# Mutating a minibinder against Csm2

The target is the CRISPR type III A-associated protein Csm2 from Candidatus Bathyarchaeota archaeon.

Target sequence: MSPKKIDRRKHEIIVSPLLLNRVFQSILERRFTEAERRLEEIETKIREKNYDEFKRGFMQALKGMILMHRSNDRDTFLNNIDLKDTDALKKYYREFSKSAENRLHADYDRGYFLALAKYMSFILKRAKSKGALSGKN

Starting binder: SEAAIAYRFAVIEAALEMRMALDDLGEEEARSEVARRARRMIVRLDRLKDSGDEDLLREGRRVLRELKAM

This is the structural model for those sequences.
């Protein structure tokens, strides 16, 4: 097992995609109490293994997403993003992914940006699915 | 704390938006004083994203608004 493959796989296996997508779905539906409950479930599973700085950053970003969406801070991109603008969503996704893979960043920051990248990916998949179904208009 | 989490999130988001706005500038605008201030602000925000310095965040958001108004 090469060190690079182990590191990449370890970062990609932080949490089940199903569990994570339920948090994102709850946030987009503004069900923040459910999102917080699901996030606690994720944190419990992550703590069953080595809880390193990467995982801590990942969890902090998820908590921040809930807090920012619950707030009415009009200066944050999360409250101003057009969920149907796939070009803008792809730009956010690429920037977050680039930051998550930047070896000059501390592990906390890389985990933080990975969570943000996964959120953009989730929104992108929803936008493409809805666009395909409602593309007549 | 929730305040610290929210501060870090807001700082990271502001720096990201500045980078994206800078990428949209033409050559002439990219050499402007506003663009230079924005590039310096991105560095400060990255260094101080855990500081809780609300004046820094306000200044960063002000620079971002000026950049977008170009």
């Amino acid at each position: 097992m090469s060190p690079k493959k182990i590191d990449r796989r370890k970062h990609e296996i932080i949490v089940s995609p199903l569990l994570l997508n339920r948090v994102f779905q709850s946030i987009l539906e503004r069900r923040f109490t459910e999102a917080e409950r699901r996030l606690e479930e994720i944190e419990t599973k992550i703590r069953e293994k080595n809880y390193d700085e990467f995982k801590r950053g990942f969890m902090q970003a998820l908590k921040g997403m809930i807090l920012m969406h619950r707030s009415n801070d009009r200066d944050t991109f999360l409250n101003n993003i057009d969920l149907k603008d796939t070009d803008a969503l792809k730009k956010y996704y690429r920037e977050f992914s680039k930051s998550a893979e930047n070896r000059l960043h501390a592990d906390y920051d890389r985990g933080y940006f990975l969570a943000l990248a996964k959120y953009m990916s989730f929104i992108l998949k929803r936008a493409k699915s809805k666009g395909a179904l409602s593309g007549k208009n | 704390s929730e305040a610290a989490i929210a501060y870090r999130f807001a700082v990271i988001e502001a720096a990201l938006e500045m980078r994206m706005a800078l990428d949209d500038l033409g050559e002439e605008e990219a050499r402007s004083e506003v663009a230079r201030r924005a590039r310096r602000m991105i560095v400060r925000l990255d260094r101080l994203k855990d500081s809780g310095d609300e004046d820094l965040l306000r200044e960063g958001r002000r620079v971002l608004r000026e950049l977008k108004a170009m």

All structures and effects described here come from computational prediction rather than measurement, and real binding may differ.

## M20I

The starting binder is the first template, the design on which a mutant is built and against which it is compared. Its Met20, in helix 1, rests against target Lys91 and Tyr92. Here M20I keeps predicted binding about steady. Isoleucine touches the same residues, suggesting that either nonpolar side chain serves. The template keeps methionine.

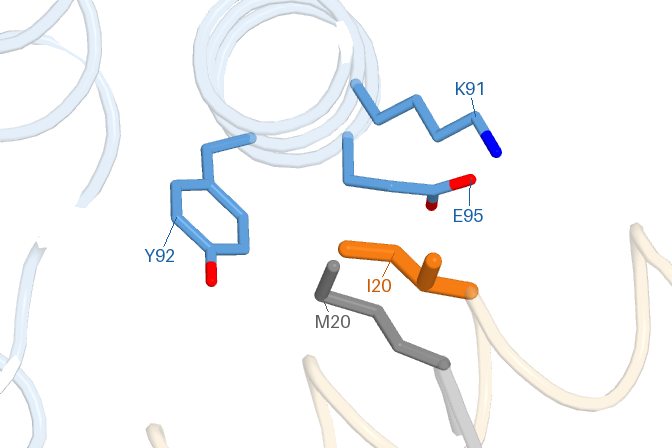
M20I, with the old side chain in gray, the new one in orange, and target Lys91, Tyr92 and Glu95 in blue. Throughout, dashed lines are the polar contacts of just the one model drawn; the text follows the consensus of the predictions, so the two can differ.

## R8G

R8G removes a helix 1 side chain that lies against target Tyr108 and Tyr112 and forms a salt bridge with Asp109. The binder is now expected to bind much less readily. It cannot be placed reliably, perhaps because glycine both gives up these contacts and loosens the helix.

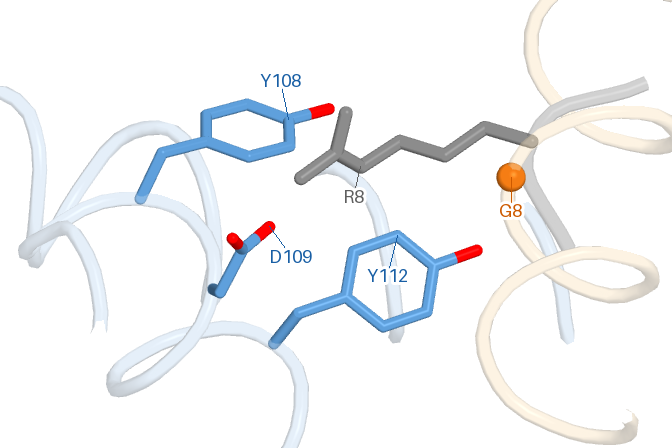
R8G beside target Tyr108, Asp109 and Tyr112.

## E17L

Binder Glu17, in helix 1, touches target Phe77. With E17L in place, the modelled binder appears to underperform the template. No dependable binding arrangement emerges, so contacts cannot explain why leucine, usually a reasonable neighbour for an aromatic ring, falls short.

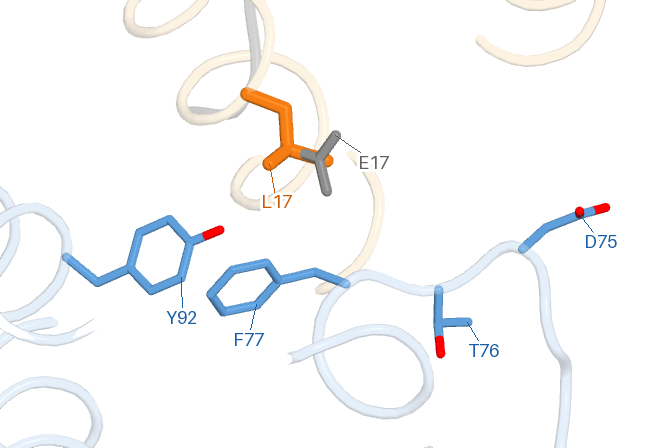
E17L near target Asp75, Thr76, Phe77 and Tyr92.

## R8I

R8I puts a branched hydrocarbon where arginine meets target Tyr108, Asp109 and Tyr112. Once it is in the sequence, predicted affinity is far lower. The binder's position is uncertain, but nonpolar bulk seems a poor substitute for arginine's reach and charge.

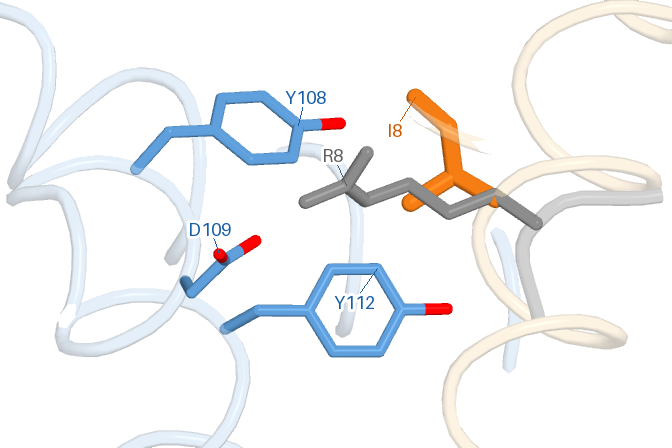
R8I with target Tyr108, Asp109 and Tyr112.

## R61E

In binder helix 4, Arg61 forms salt bridges with Asp73 and Asp75 of a target loop. The R61E change is predicted to hurt binding. The resulting complex is too uncertain to read, though repulsion between glutamate and the acidic loop is a plausible cause.

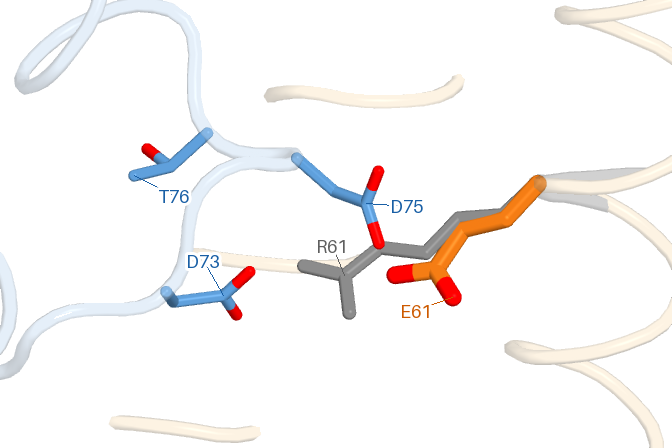
R61E laid onto the template's pose, beside target Asp73, Asp75 and Thr76.

## F9I

Binder Phe9, in helix 1, nestles among target Gly64, Met65, Met68, Leu78 and Leu116. The computed outcome of F9I for engagement of the target is a large loss. The mutant has no trustworthy placement. Isoleucine is hydrophobic too, but probably cannot fill this pocket as a longer, flat ring does.

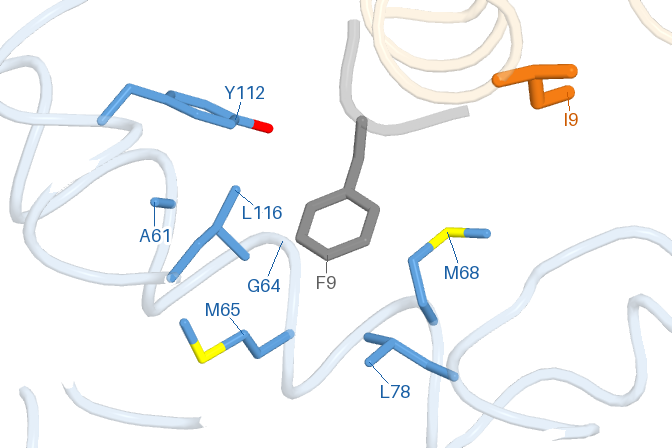
F9I overlaid on the template's pose, among target Gly64, Met65, Met68, Leu78 and Leu116.

## R8N

R8N offers a short, neutral amide to arginine's partners, target Tyr108, Asp109 and Tyr112. Here the mutation sharply lowers predicted binding. How the mutant docks is unclear, but polarity alone seems unable to replace a long, positive side chain.

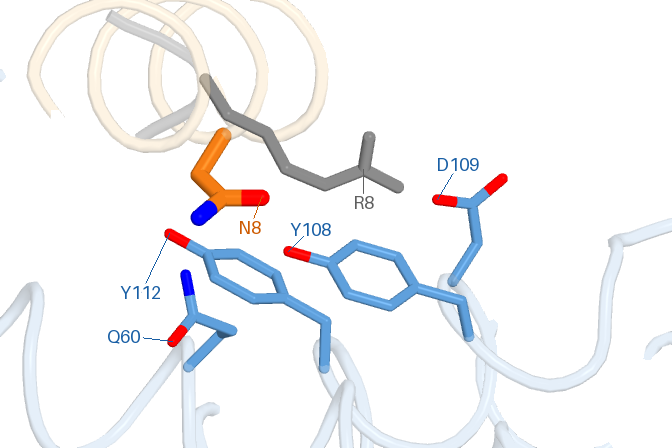
R8N near target Gln60, Tyr108, Asp109 and Tyr112.

## F9G

F9G takes the ring out of the pocket lined by target Gly64, Met65, Met68, Leu78 and Leu116. The binder is now predicted to bind less readily, and it finds no convincing position. An emptied pocket is the likely cost, although that does not explain why glycine loses less than isoleucine.

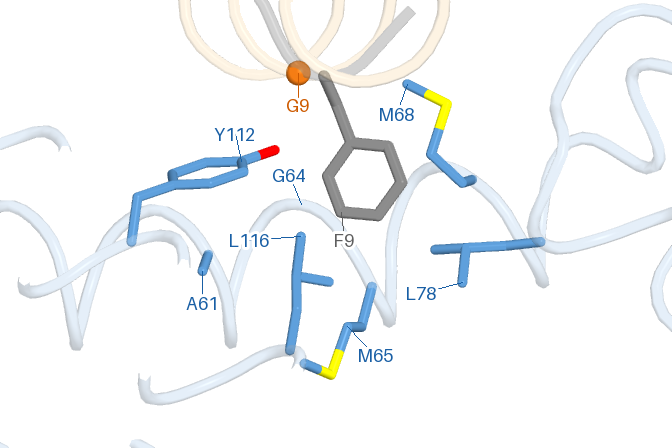
F9G facing target Gly64, Met65, Met68, Leu78 and Leu116.

## I12Y

Binder Ile12, in helix 1, sits against target Tyr112 and Phe113. With I12Y in place, the modelled binder appears to outbind the template. Tyrosine keeps those contacts, reaches target Tyr108 and hydrogen-bonds to Asp109. Nearby, binder Arg8 trades its contact with target Tyr112 for a hydrogen bond to Tyr108. A ring with a hydroxyl tip probably suits this aromatic patch with an acid at its edge. This mutant becomes the template.

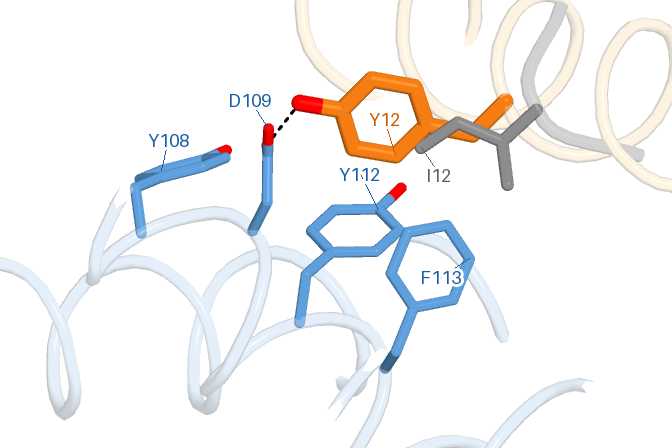
I12Y among target Tyr108, Asp109, Tyr112 and Phe113.

## E13T

Glu13, in the template's helix 1, touches target Thr76 and Phe77 and hydrogen-bonds to the backbone of Phe77 and Leu78. Once E13T is in the sequence, predicted affinity is much higher. Threonine keeps only the Phe77 contact, but its neighbours gain: binder Phe9 makes a backbone hydrogen bond to target Tyr112, binder Tyr12 settles against target Asp109, and binder Leu16 meets target Phe113.

A smaller, neutral residue may let the helix seat better while avoiding the cost of stripping water from a charge. E13T joins I12Y in the template.

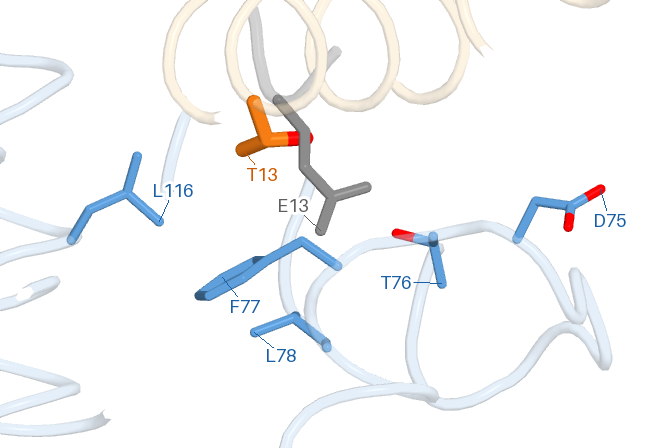
E13T beside target Thr76, Phe77, Leu78 and Leu116.

## L16A

Further along helix 1, binder Leu16 contacts target Glu95, Phe96 and Phe113. The L16A change is predicted to help binding. Alanine touches only Phe96, while binder Glu17 gains contact with target Phe77, and binder Arg19 and Asp23 gain salt bridges to target Glu95 and Lys98, respectively. Trimming to a small, helix-favouring residue may let these neighbours reach their partners. L16A is carried forward.

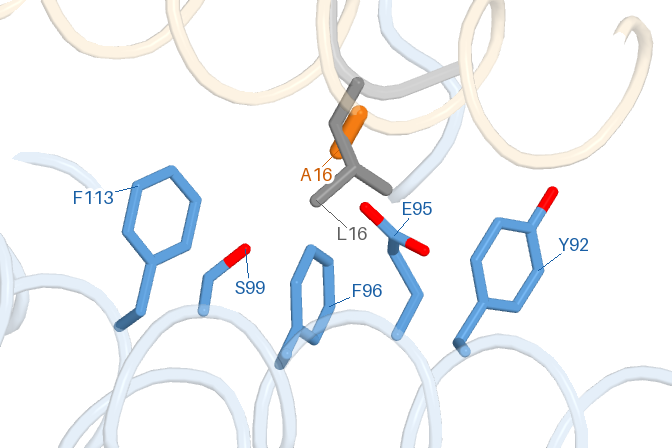
L16A with target Tyr92, Glu95, Phe96 and Phe113.

## Y12I

Y12I restores the original residue where tyrosine touches target Asp109, Tyr112 and Phe113 and hydrogen-bonds to the aspartate. The predicted outcome for target engagement is a loss. Isoleucine holds on to the aromatic rings but not to Asp109, supporting the idea that tyrosine's reach and hydroxyl matter. Tyr12 stays.

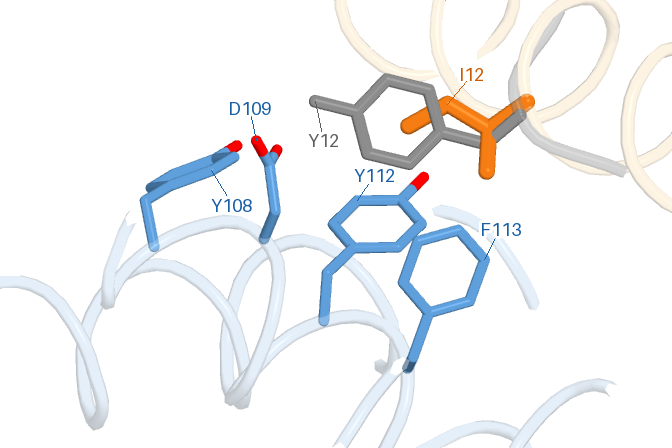
Y12I near target Tyr108, Asp109, Tyr112 and Phe113.

## E17Q

Binder Glu17 now lies against target Phe77 and Tyr92 and hydrogen-bonds to the latter. Here E17Q greatly lowers predicted binding. Glutamine still touches Tyr92 but loses the hydrogen bond and Phe77, and binder Arg8 lets go of target Tyr108. Since the side chains are similar in size, the charged carboxylate, a stronger hydrogen-bond acceptor, is probably what counts.

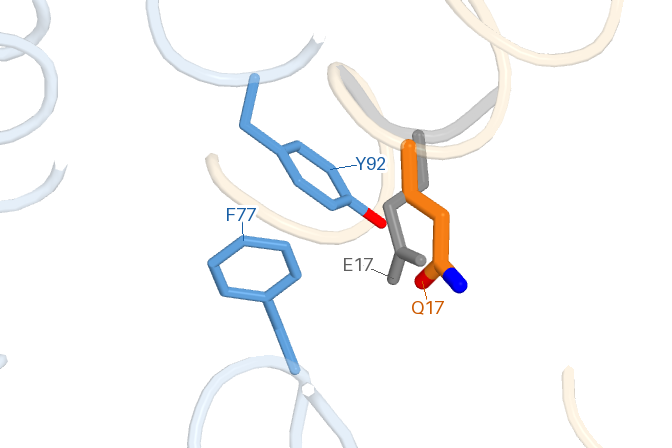
E17Q beside target Phe77 and Tyr92.

## E17I

E17I puts a hydrocarbon in place of the glutamate that touches target Phe77 and hydrogen-bonds to Tyr92. The binder is now expected to bind far less readily. Isoleucine contacts both rings but cannot make the hydrogen bond. Binder Arg8 and Arg19 also lose their links to target Tyr108 and Glu95, respectively, so glutamate may help align the whole helix.

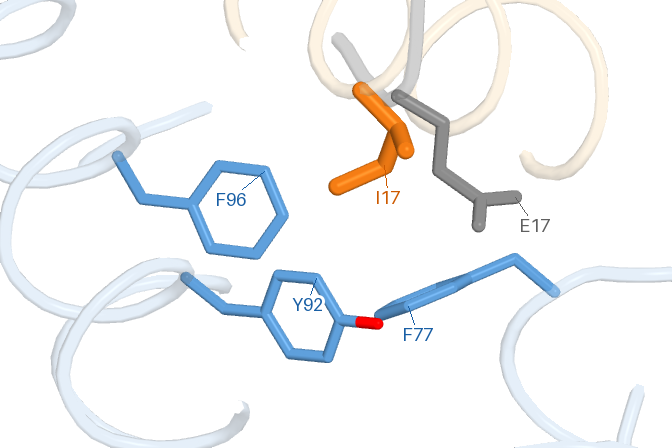
E17I with target Phe77, Tyr92 and Phe96.

## F9L

Binder Phe9 now contacts target Tyr112 as well as Gly64, Met65, Met68, Leu78 and Leu116. With F9L in place, the modelled binder appears to fall short of the template. Leucine stays in the pocket and keeps the backbone hydrogen bond to Tyr112, but misses Met65 and Leu78. Incomplete filling is the likely penalty.

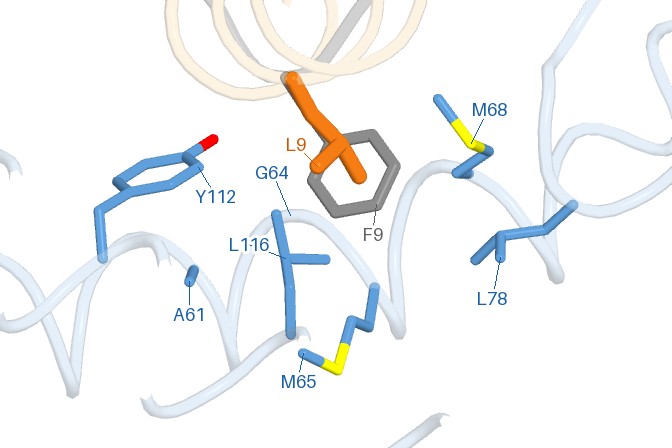
F9L among target Gly64, Met65, Met68, Leu78, Tyr112 and Leu116.

## R19K

Binder Arg19, in helix 1, pairs with target Glu95 and hydrogen-bonds to Ser99. Once R19K is in the sequence, computed affinity is lower. Lysine touches Glu95 but makes neither the salt bridge nor the hydrogen bond. The charge is unchanged, so arginine's broad tip, able to serve several partners at once, probably makes the difference.

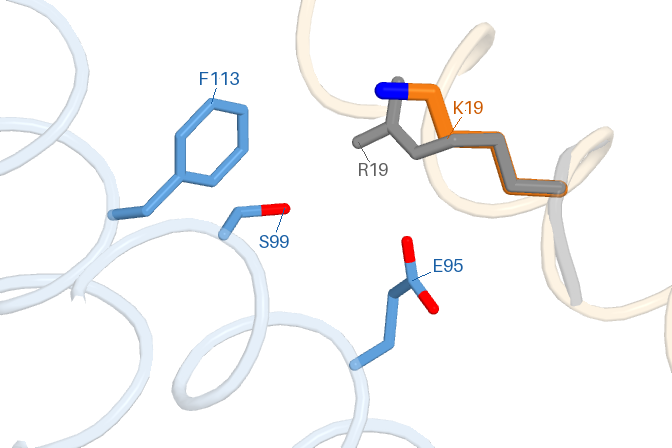
R19K near target Glu95, Ser99 and Phe113.

## F9R

F9R introduces a charge where the ring meets target Gly64, Met65, Met68, Leu78, Tyr112 and Leu116. The change is predicted to hurt binding badly. No credible complex results, consistent with the high cost of burying a charge in an oily pocket.

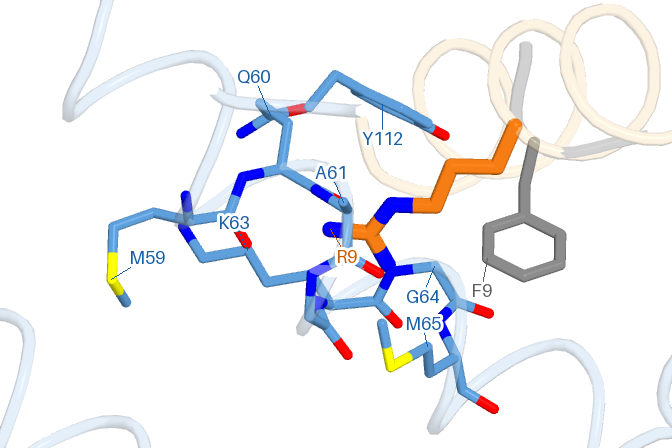
F9R superimposed on the template's pose, near target Ala61, Gly64, Met65 and Tyr112.

## R8V

In the current template, Arg8 leans on target Tyr108 and hydrogen-bonds to it. The expected outcome of R8V for target engagement is a loss. Valine touches target Tyr112 instead, while binder Tyr12 picks up contact with Tyr108. Valine probably lacks the reach and polar tip this site favours. The drop is milder than for earlier Arg8 mutants, but their template differs, so valine need not be the better substitute.

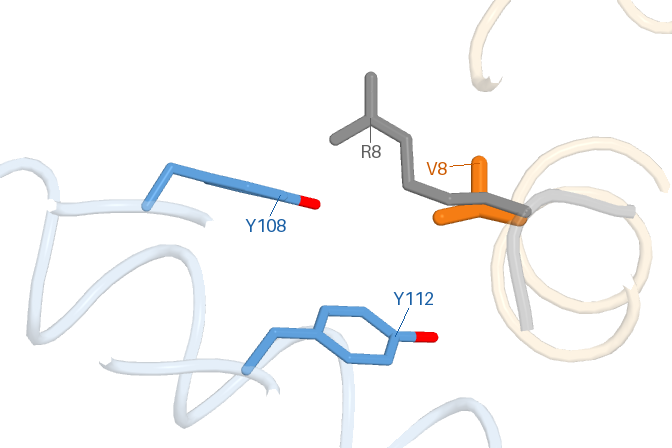
R8V beside target Tyr108 and Tyr112.

## R61I

Binder Arg61 now forms a salt bridge with target Asp73 and rests on Asp75. Here R61I lowers predicted binding steeply. The binder docks differently, with its Ile61 against target Tyr108, Tyr112 and Phe113, the patch otherwise held by helix 1. Swapping a charged anchor for a hydrophobic residue may weaken the original arrangement and invite another. The template keeps Arg61.

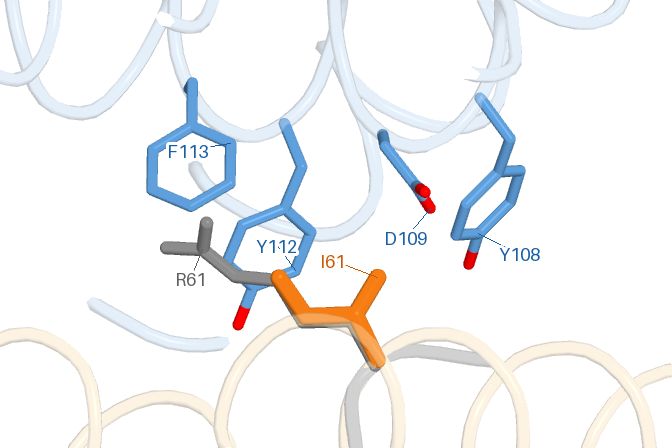
R61I with the template laid onto the mutant's pose, beside target Tyr108, Asp109, Tyr112 and Phe113.

## The design with I12Y, E13T and L16A

The best design carries I12Y, E13T and L16A. It is predicted to bind far better than the starting binder, and its interface is modelled with confidence.

Final sequence: SEAAIAYRFAVYTAAAEMRMALDDLGEEEARSEVARRARRMIVRLDRLKDSGDEDLLREGRRVLRELKAM

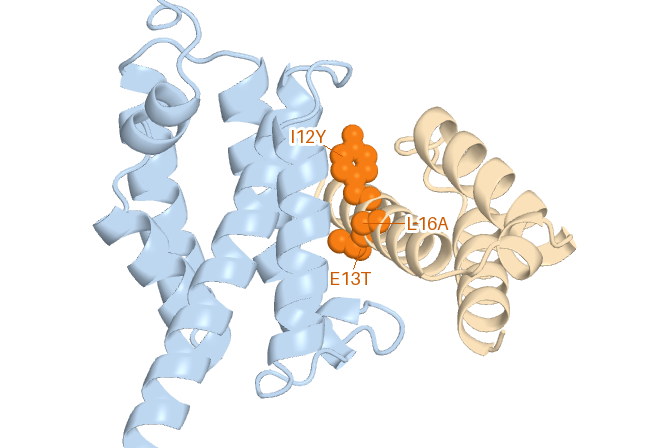
The whole complex, with the target in pale blue, the binder in pale orange, and the I12Y, E13T and L16A side chains as orange spheres.

## What Csm2 wants from a binder

The predictions favor an interface carried mainly by binder helix 1, with aromatic anchors at positions 9 and 12. Phenylalanine at 9 fills the pocket around target Gly64, Met65, Met68, Leu78 and Leu116 and outperforms every replacement tried. Tyrosine at 12 combines contact with target Tyr112 and Phe113 with a hydrogen bond to Asp109.

In the middle of the helix they favor smaller residues, threonine at 13 and alanine at 16, which touch less of the target themselves but seem to let their neighbours engage. Position 20 accepts methionine or isoleucine, at least in the starting binder.

Around this core they favor specific charged side chains: arginine at 8 by target Tyr108, glutamate at 17 for target Tyr92, arginine at 19 for target Glu95 and Ser99, and arginine at 61, in helix 4, for the target's acidic loop.

They argue against shrinking or charging position 9, returning to the bulkier residues at 13 and 16, and making positions 8, 17 or 61 hydrophobic. Even conservative swaps, glutamate to glutamine or arginine to lysine, cost predicted binding where they give up a well-placed hydrogen bond.